Minibinder design against a Lacticaseibacillus antitoxin

The target is an antitoxin from Lacticaseibacillus, and the sequence used here may be a single domain of the protein. The site was largely helical, with hydrophobic side chains bordered by polar and charged ones, and it included some nearby loop residues.

Target sequence: MDATSYSNFRQHLKDYMKRVNEDATPLLVTSKDPEDTIVVMSKRDFDANEETMYLLNNPELMARIKEGDAQVAAGKTKEHDLLTDFDDE

Starting design, a 78-residue minibinder: SPMTEKEFVKKLEEAVKKVYPDFPTKYVKALGALVAMFGVDAKEILEEAEKYLEEEGKKKEPQHFLNFVVLEIKKKAQ

Structure prediction before any mutation:
């Protein structure tokens, strides 16, 4: 992730806003106090992220995944190809 | 022959983890489920995702890849 200091960000604010939108990449703005460090992203990317995660966390979709995992664990799939065998059970 | 949801998930995970080694498997499964639920062609989505990973993957964050694939699924569903 690209980063800049608070002072540099403040001094070149409009240029950073244009760059963040044009590059479609988030910018880390660092502070002397680490608790004040922020991530800056375009509104377009923020909205896309929210829509994506809304769809991917849909309860019906989650239920489908859980049902499929249970069937694989019970040996109900034809090929015994466990799609989750590398991450968890 | 049509690509199954399981085959899609397996192939997509292999492709994405070459570029983003820590990409969560749960999101790969979620994309597979979304493809199946929206009734779109899994092979077409996989091909678009692989092309993105090759052309843009090193230049972009993993979240942009996820957003791209979801957008492609929505486009094909129309």
């Amino acid at each position: 992730m690209d980063a800049t200091s608070y002072s540099n960000f403040r001094q070149h604010l409009k240029d950073y806003m244009k760059r963040v939108n044009e590059d479609a990449t988030p910018l880390l703005v660092t502070s002397k106090d680490p608790e004040d460090t922020i991530v800056v992203m375009s509104k377009r990317d923020f909205d896309a992220n929210e829509e994506t995660m809304y769809l991917l966390n849909n309860p019906e979709l989650m239920a489908r995944i859980k049902e499929g995992d249970a069937q694989v664990a019970a040996g109900k799939t034809k090929e015994h190809d466990l799609l989750t065998d590398f991450d968890d059970e | 022959s049509p690509m199954t949801e399981k085959e899609f998930v397996k192939k997509l995970e292999e492709a994405v983890k070459k570029v983003y080694p820590d990409f969560p498997t749960k999101y790969v499964k979620a994309l597979g489920a979304l493809v199946a639920m929206f009734g779109v062609d899994a092979k077409e989505i996989l091909e678009e995702a692989e092309k993105y990973l090759e052309e843009e993957g090193k230049k972009k964050e993993p979240q942009h890849f996820l957003n791209f694939v979801v957008l492609e699924i929505k486009k094909k569903a129309q």

All structures and binding outcomes below were computed, and none was measured.

In the starting model, binder helix 2 lay along target M53, L56, L61 and I65, while binder helix 4 covered target A48, N49, T52 and L56. The binder loop before helix 4 reached the target backbone at D23. Salt bridges joined binder E5, K29 and K74 to target R64, D69 and E51, respectively. Each design was made from, and compared with, the best one so far, called the template. All mutations are in the binder.

1. According to the prediction, the T25Y/M37H variant bound the target worse than the template. In helix 2, binder T25 had made no stable contact with the target, whereas M37 had rested against target E60, L61 and R64. The variant could not be placed reliably, so its new contacts were unknown. Histidine is more rigid and polar than methionine, and tyrosine is much bulkier than threonine, but this design could not separate their effects. Neither was kept.

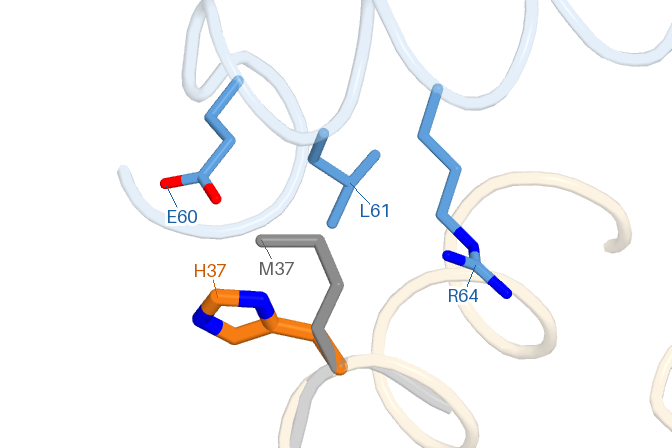
M37H near target E60, L61 and R64, with the variant laid onto the earlier design's pose and, as in all close-ups, the old side chain gray, the new one orange and target residues blue. Dashes in these pictures mark polar contacts in a single prediction; the text goes by what most predictions agree on, which may be fewer bonds.

2. M37H alone was probably a neutral change for binding. The binder shifted on the target, and where methionine had met target E60, L61 and R64, histidine only grazed R64. Those methionine contacts therefore seemed dispensable in the shifted arrangement. By inference, the setback in design 1 involved T25Y, alone or in combination with M37H. The template was unchanged.

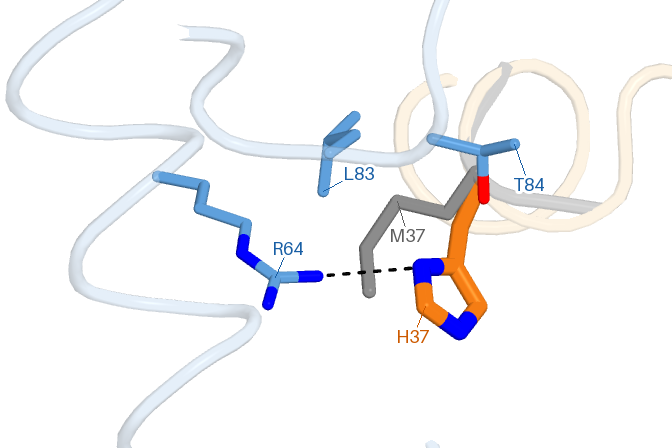
M37H with target R64, L83 and T84, the old binder laid onto the new pose.

3. For the K10R/L66D variant, the computed verdict was impaired binding. Binder K10, in helix 1, had no persistent target contact, while L66, in helix 4, had sat against target T52 and L56. No dependable model of the complex emerged. Aspartate would put a charge on a largely nonpolar surface, where the cost of shedding its water is hard to repay. That made L66D the more plausible cause, although K10R was not excluded. Both were dropped.

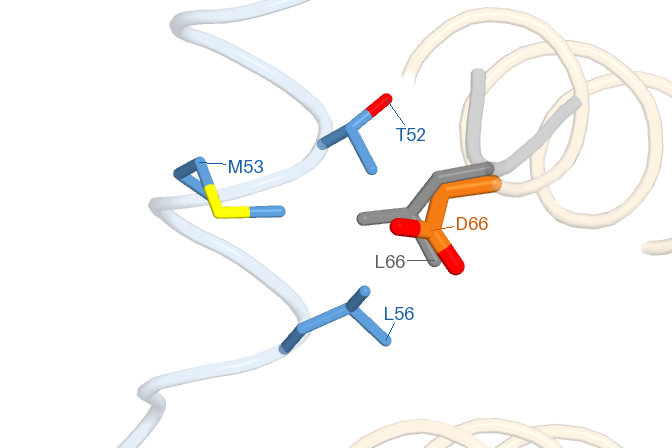
L66D beside target T52, M53 and L56.

4. Predicted binding with K10R and Q63L worsened. Binder Q63, in helix 4, had lain against target N49, and the variant's position on the target was too uncertain to read contacts from. Leucine may be a poor neighbor for the polar amide of asparagine. However, K10R was present in both this design and the previous one, so its distance from the interface did not clear it. The template stayed.

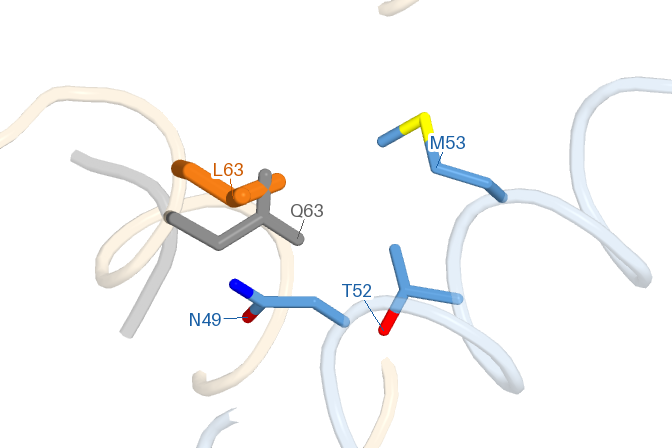
Q63L beside target N49, T52 and M53.

5. V9A with A33R likely disfavored complex formation. Binder V9, in helix 1, had made no lasting target contact, while the small A33, in helix 2, had fitted against target L61 and I65. The prediction did not settle on a binding arrangement. A long, charged arginine could crowd that hydrophobic spot and repel nearby target R64, and trimming V9 could have loosened the binder's own fold. Neither mutation was retained.

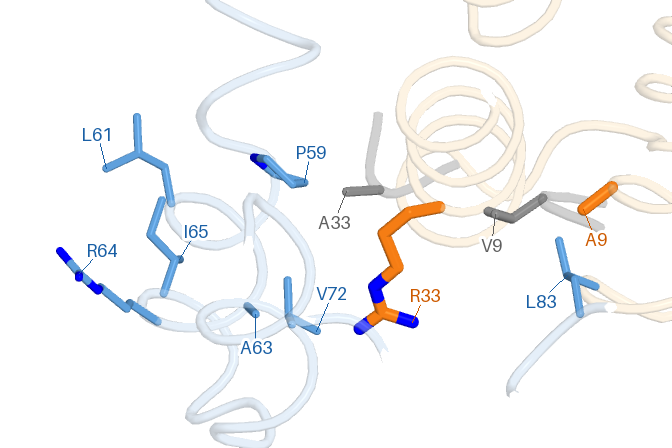
A33R and V9A, with surrounding target residues including L61, R64, I65 and L83.

6. The H64Q variant was predicted to bind better than the template. Binder H64, in helix 4, had formed hydrogen bonds with the backbone of target A24 and with D45. Glutamine kept the backbone bond and leaned against target T25, though the D45 bond was not seen in this model. Binder E61 also gained a hydrogen bond to the backbone of target M1. A flexible amide may have adapted to this loop more easily than a histidine ring. The variant became the template.

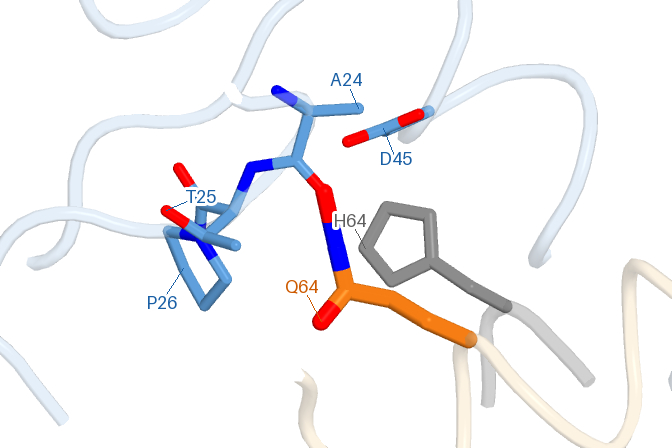
H64Q with target A24, T25, P26 and D45.

7. A30Q probably made a better binder. In the template, this helix 2 alanine only skimmed target L56, L61 and I65. Glutamine filled the space among L56, L61, M62 and I65 and formed hydrogen bonds with the L56 backbone and with N57. Elsewhere, binder K74 came to rest against target L55. Glutamine appeared to suit both features of this spot, offering methylene groups to the hydrophobic side chains and an amide to the polar groups. A30Q was carried forward.

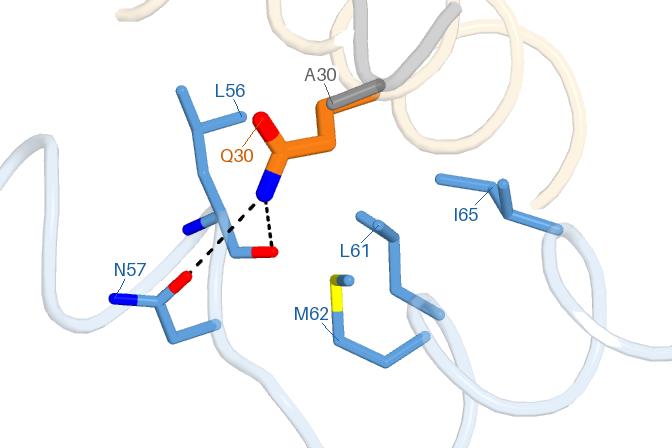
A30Q among target L56, N57, L61, M62 and I65.

8. The L34Y variant was assessed computationally as an impaired binder. Binder L34, one helical turn from Q30, had touched target L61. Tyrosine reached L55 and L56 as well and formed a hydrogen bond with the L55 backbone. At the same time, binder Q30 lost its bond to target N57 and its contact with L61, and binder K29 lost contact with target I65. In this template, the ring seemed to gain its contacts at the expense of its neighbors. It was not adopted.

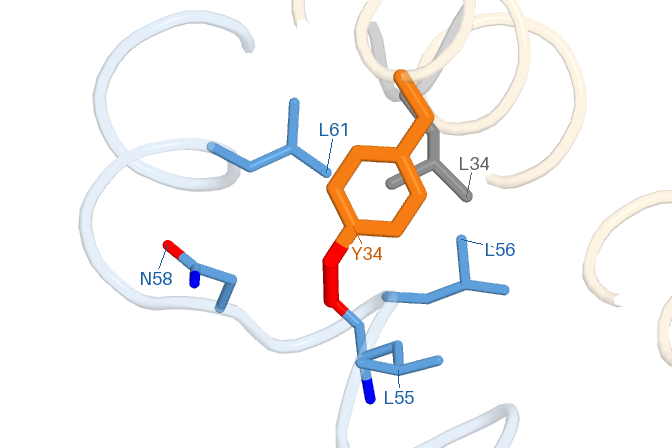
L34Y with target L55, L56, N58 and L61.

9. Modelled binding with E47K held. Binder position 47 lay in helix 3, and neither glutamate nor lysine engaged the target. The charge reversal was presumably too far from the interface to matter, and the template was left alone.

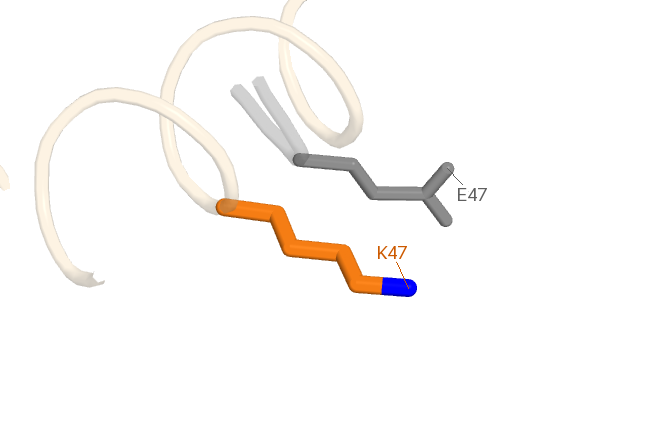
E47K, with no target residue near enough to be drawn.

10. V35I likely left complex formation unaffected. Although binder position 35 was in helix 2, neither valine nor isoleucine made sustained contact with the target. The extra methylene group seemed to be tolerated without adding anything, and V35 was kept.

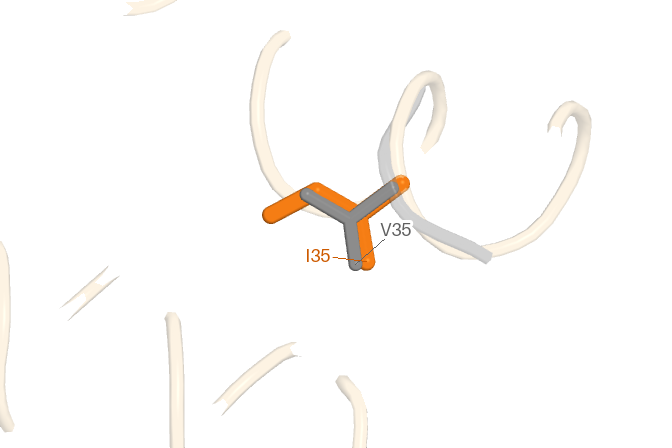
V35I, with no target residue within drawing range.

11. According to the prediction, the F38M/E50K/Y52F variant bound about as well as the template. Binder position 38, in helix 2, and positions 50 and 52, in helix 3, stayed out of the interface before and after mutation. Binder K60 lost a contact with target T25, at no apparent net cost. The set was not carried forward.

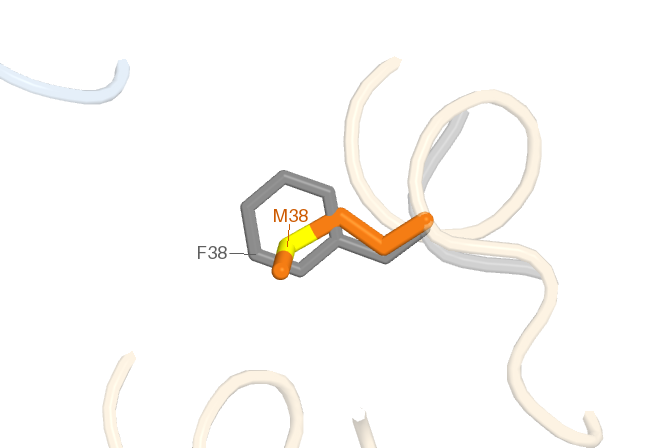
F38M, with no target residue close enough to show.

12. Y27W with F38M was probably an improvement in binding. At binder position 27, in helix 2, tryptophan lay against target M53 just as tyrosine had. Position 38 still did not reach the target, and binder L34 gained contact with target L56. The larger indole ring may have covered the methionine more fully. F38M had been part of a neutral set in design 11, which pointed toward Y27W without isolating it. Both entered the template.

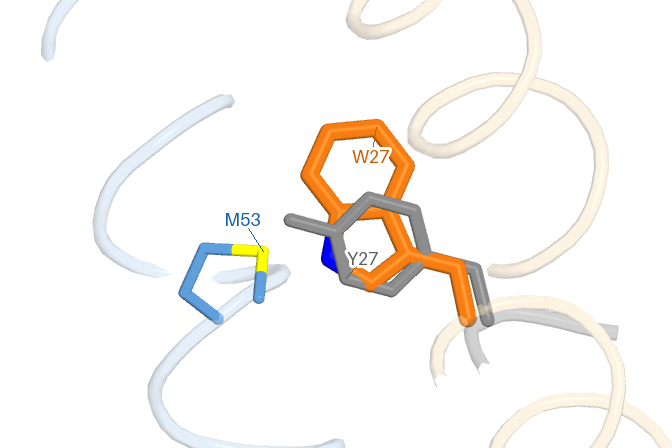
Y27W next to target M53.

13. For A33L with Q63E, the computed verdict was severely impaired binding. Binder A33 had fitted against target L61 and I65, and Q63 against N49, but no credible complex was obtained for the variant. As in design 5, a larger residue at position 33 accompanied the decline, this time an uncharged one, which suggested a lack of room. Glutamate at position 63 also brought negative charge toward an acidic part of the target and could have contributed. Both were discarded.

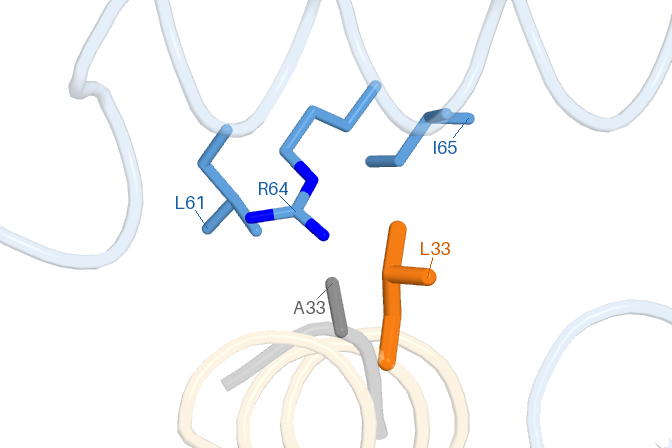
A33L facing target L61, R64 and I65.

14. Predicted binding with L34Y, K60R and L71R improved. Binder Y34 contacted target L56 and L61, as leucine had, without the bond to L55 seen in design 8. In the binder loop, K60 had rested against target T25, whereas arginine formed hydrogen bonds with the backbone of D23 and A24. Position 71, in helix 4, did not engage the target with either residue. A guanidinium group is well suited to spanning neighboring backbone carbonyls, making K60R a plausible source of the gain, though it was not tested alone. Since L34Y had been predicted to hurt an earlier template, its effect was either context-dependent or outweighed here. All three were carried forward.

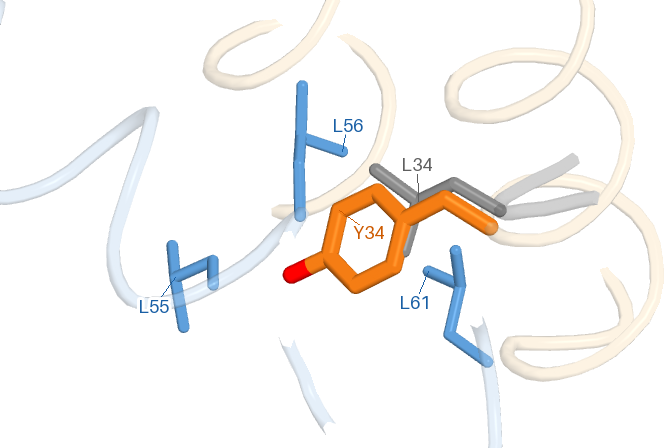
L34Y with target L55, L56 and L61.

15. W27Y with Q63M likely disfavored complex formation. The restored binder Y27 still met target M53, and methionine at position 63 extended the contact with target N49 to T52 and M53. Touching more residues thus brought no net benefit. The smaller ring, the loss of the glutamine amide or both could have been responsible, and the contacts did not decide between them. The template kept W27 and Q63.

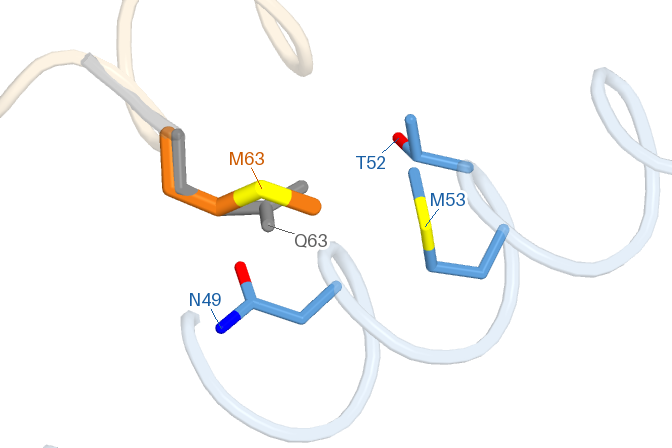
Q63M beside target N49, T52 and M53.

16. The Q30A/Q64K variant was predicted to bind far worse than the template. Alanine at binder position 30 touched only target L56, giving up the hydrogen bonds and the contacts with L61, M62 and I65. In this template, binder Q64 was bonded to both target D45 and the A24 backbone. Lysine kept the backbone bond, lay against A24 and formed a salt bridge with D45. Binder W27 gained contact with target L56 and A33 with R64, while binder E61 lost target M1. With position 64 still well engaged, the loss of Q30 was the likelier cause. Neither mutation was kept.

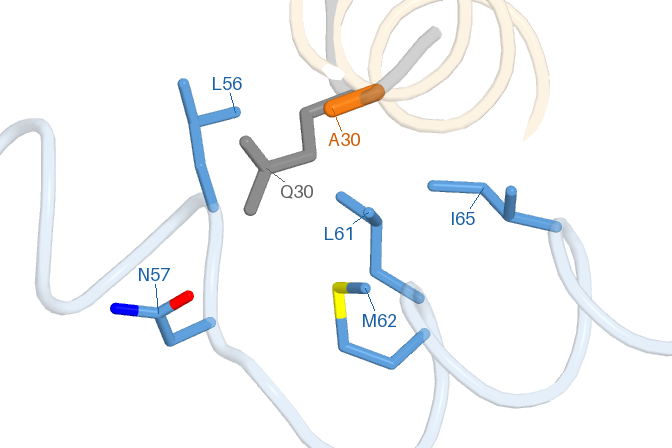
Q30A among target L56, N57, L61, M62 and I65.

17. Q30A with K43S probably made a far worse binder. Binder position 43, in helix 3, had no regular target contact as lysine or serine. A30 again retained only target L56, and binder A33 traded its contact with target I65 for one with R64. Two large predicted losses sharing Q30A, together with the isolated gain in design 7, supported Q30 as an anchor of the interface. The template was unchanged.

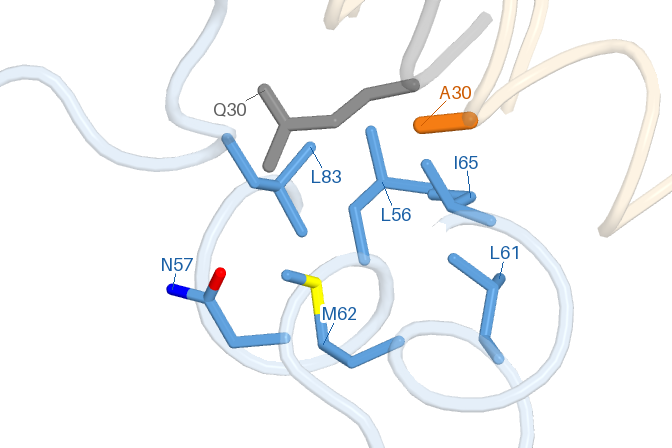
Q30A with target L56, N57, L61, M62, I65 and L83.

18. The L66F variant was assessed computationally as a severely impaired binder. Binder L66 had sat against target T52 and L56, and with phenylalanine the binder could not be positioned with any certainty. As the only mutation, it showed that hydrophobicity was not enough here, probably because the rigid ring did not fit the space leucine occupied. L66 was kept.

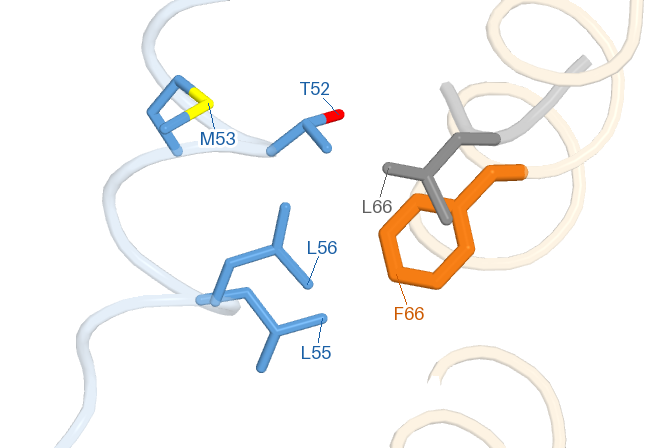
L66F with target T52, M53, L55 and L56.

The best design overall was design 14, which carried Y27W, A30Q, L34Y, F38M, K60R, H64Q and L71R. It was predicted to bind far better than the starting design, and its interface was modelled with confidence.

Final sequence: SPMTEKEFVKKLEEAVKKVYPDFPTKWVKQLGAYVAMMGVDAKEILEEAEKYLEEEGKKREPQQFLNFVVREIKKKAQ

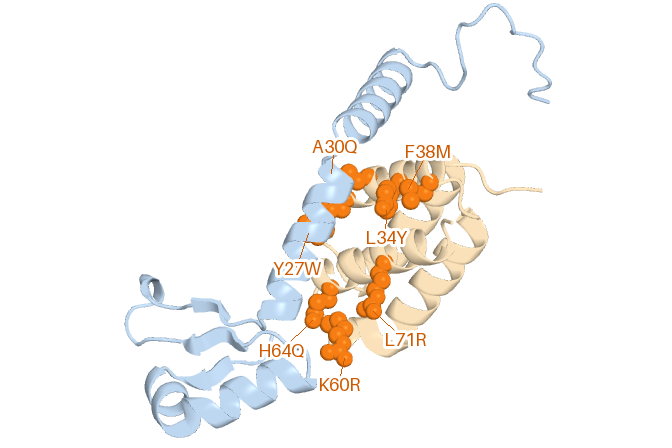
The final complex, with the target pale blue, the binder pale orange and side chains that differ from the start shown as orange spheres.

The predictions favored a binder that covered the target's hydrophobic surface with side chains of closely matched size and supplied hydrogen bonds along its edges. In binder helix 2, the clearest preference was Q30, nestled among target L56, L61, M62 and I65 and bonded to N57 and the L56 backbone. Around it, the best model had a large aromatic at position 27 against target M53 and a small alanine at position 33 against L61 and I65. Tyrosine at position 34 depended on its accompanying mutations, and position 37 tolerated histidine.

In binder helix 4, the predictions favored leucine at position 66 against target T52 and L56, with glutamine at position 63 beside N49. Binder Q64 and, less certainly, R60 were favored as hydrogen-bond partners for the target backbone at D23 and A24. Binder N67, V70 and the salt bridges from E5, K29 and K74 persisted but were never varied.

The models argued most directly against shortening Q30 to alanine or placing phenylalanine at position 66. Aspartate at 66, larger residues at 33, replacements for Q63 and tyrosine at 25 also accompanied predicted losses, though only in combination with other mutations. Mutations confined to positions away from the interface offered no predicted gain.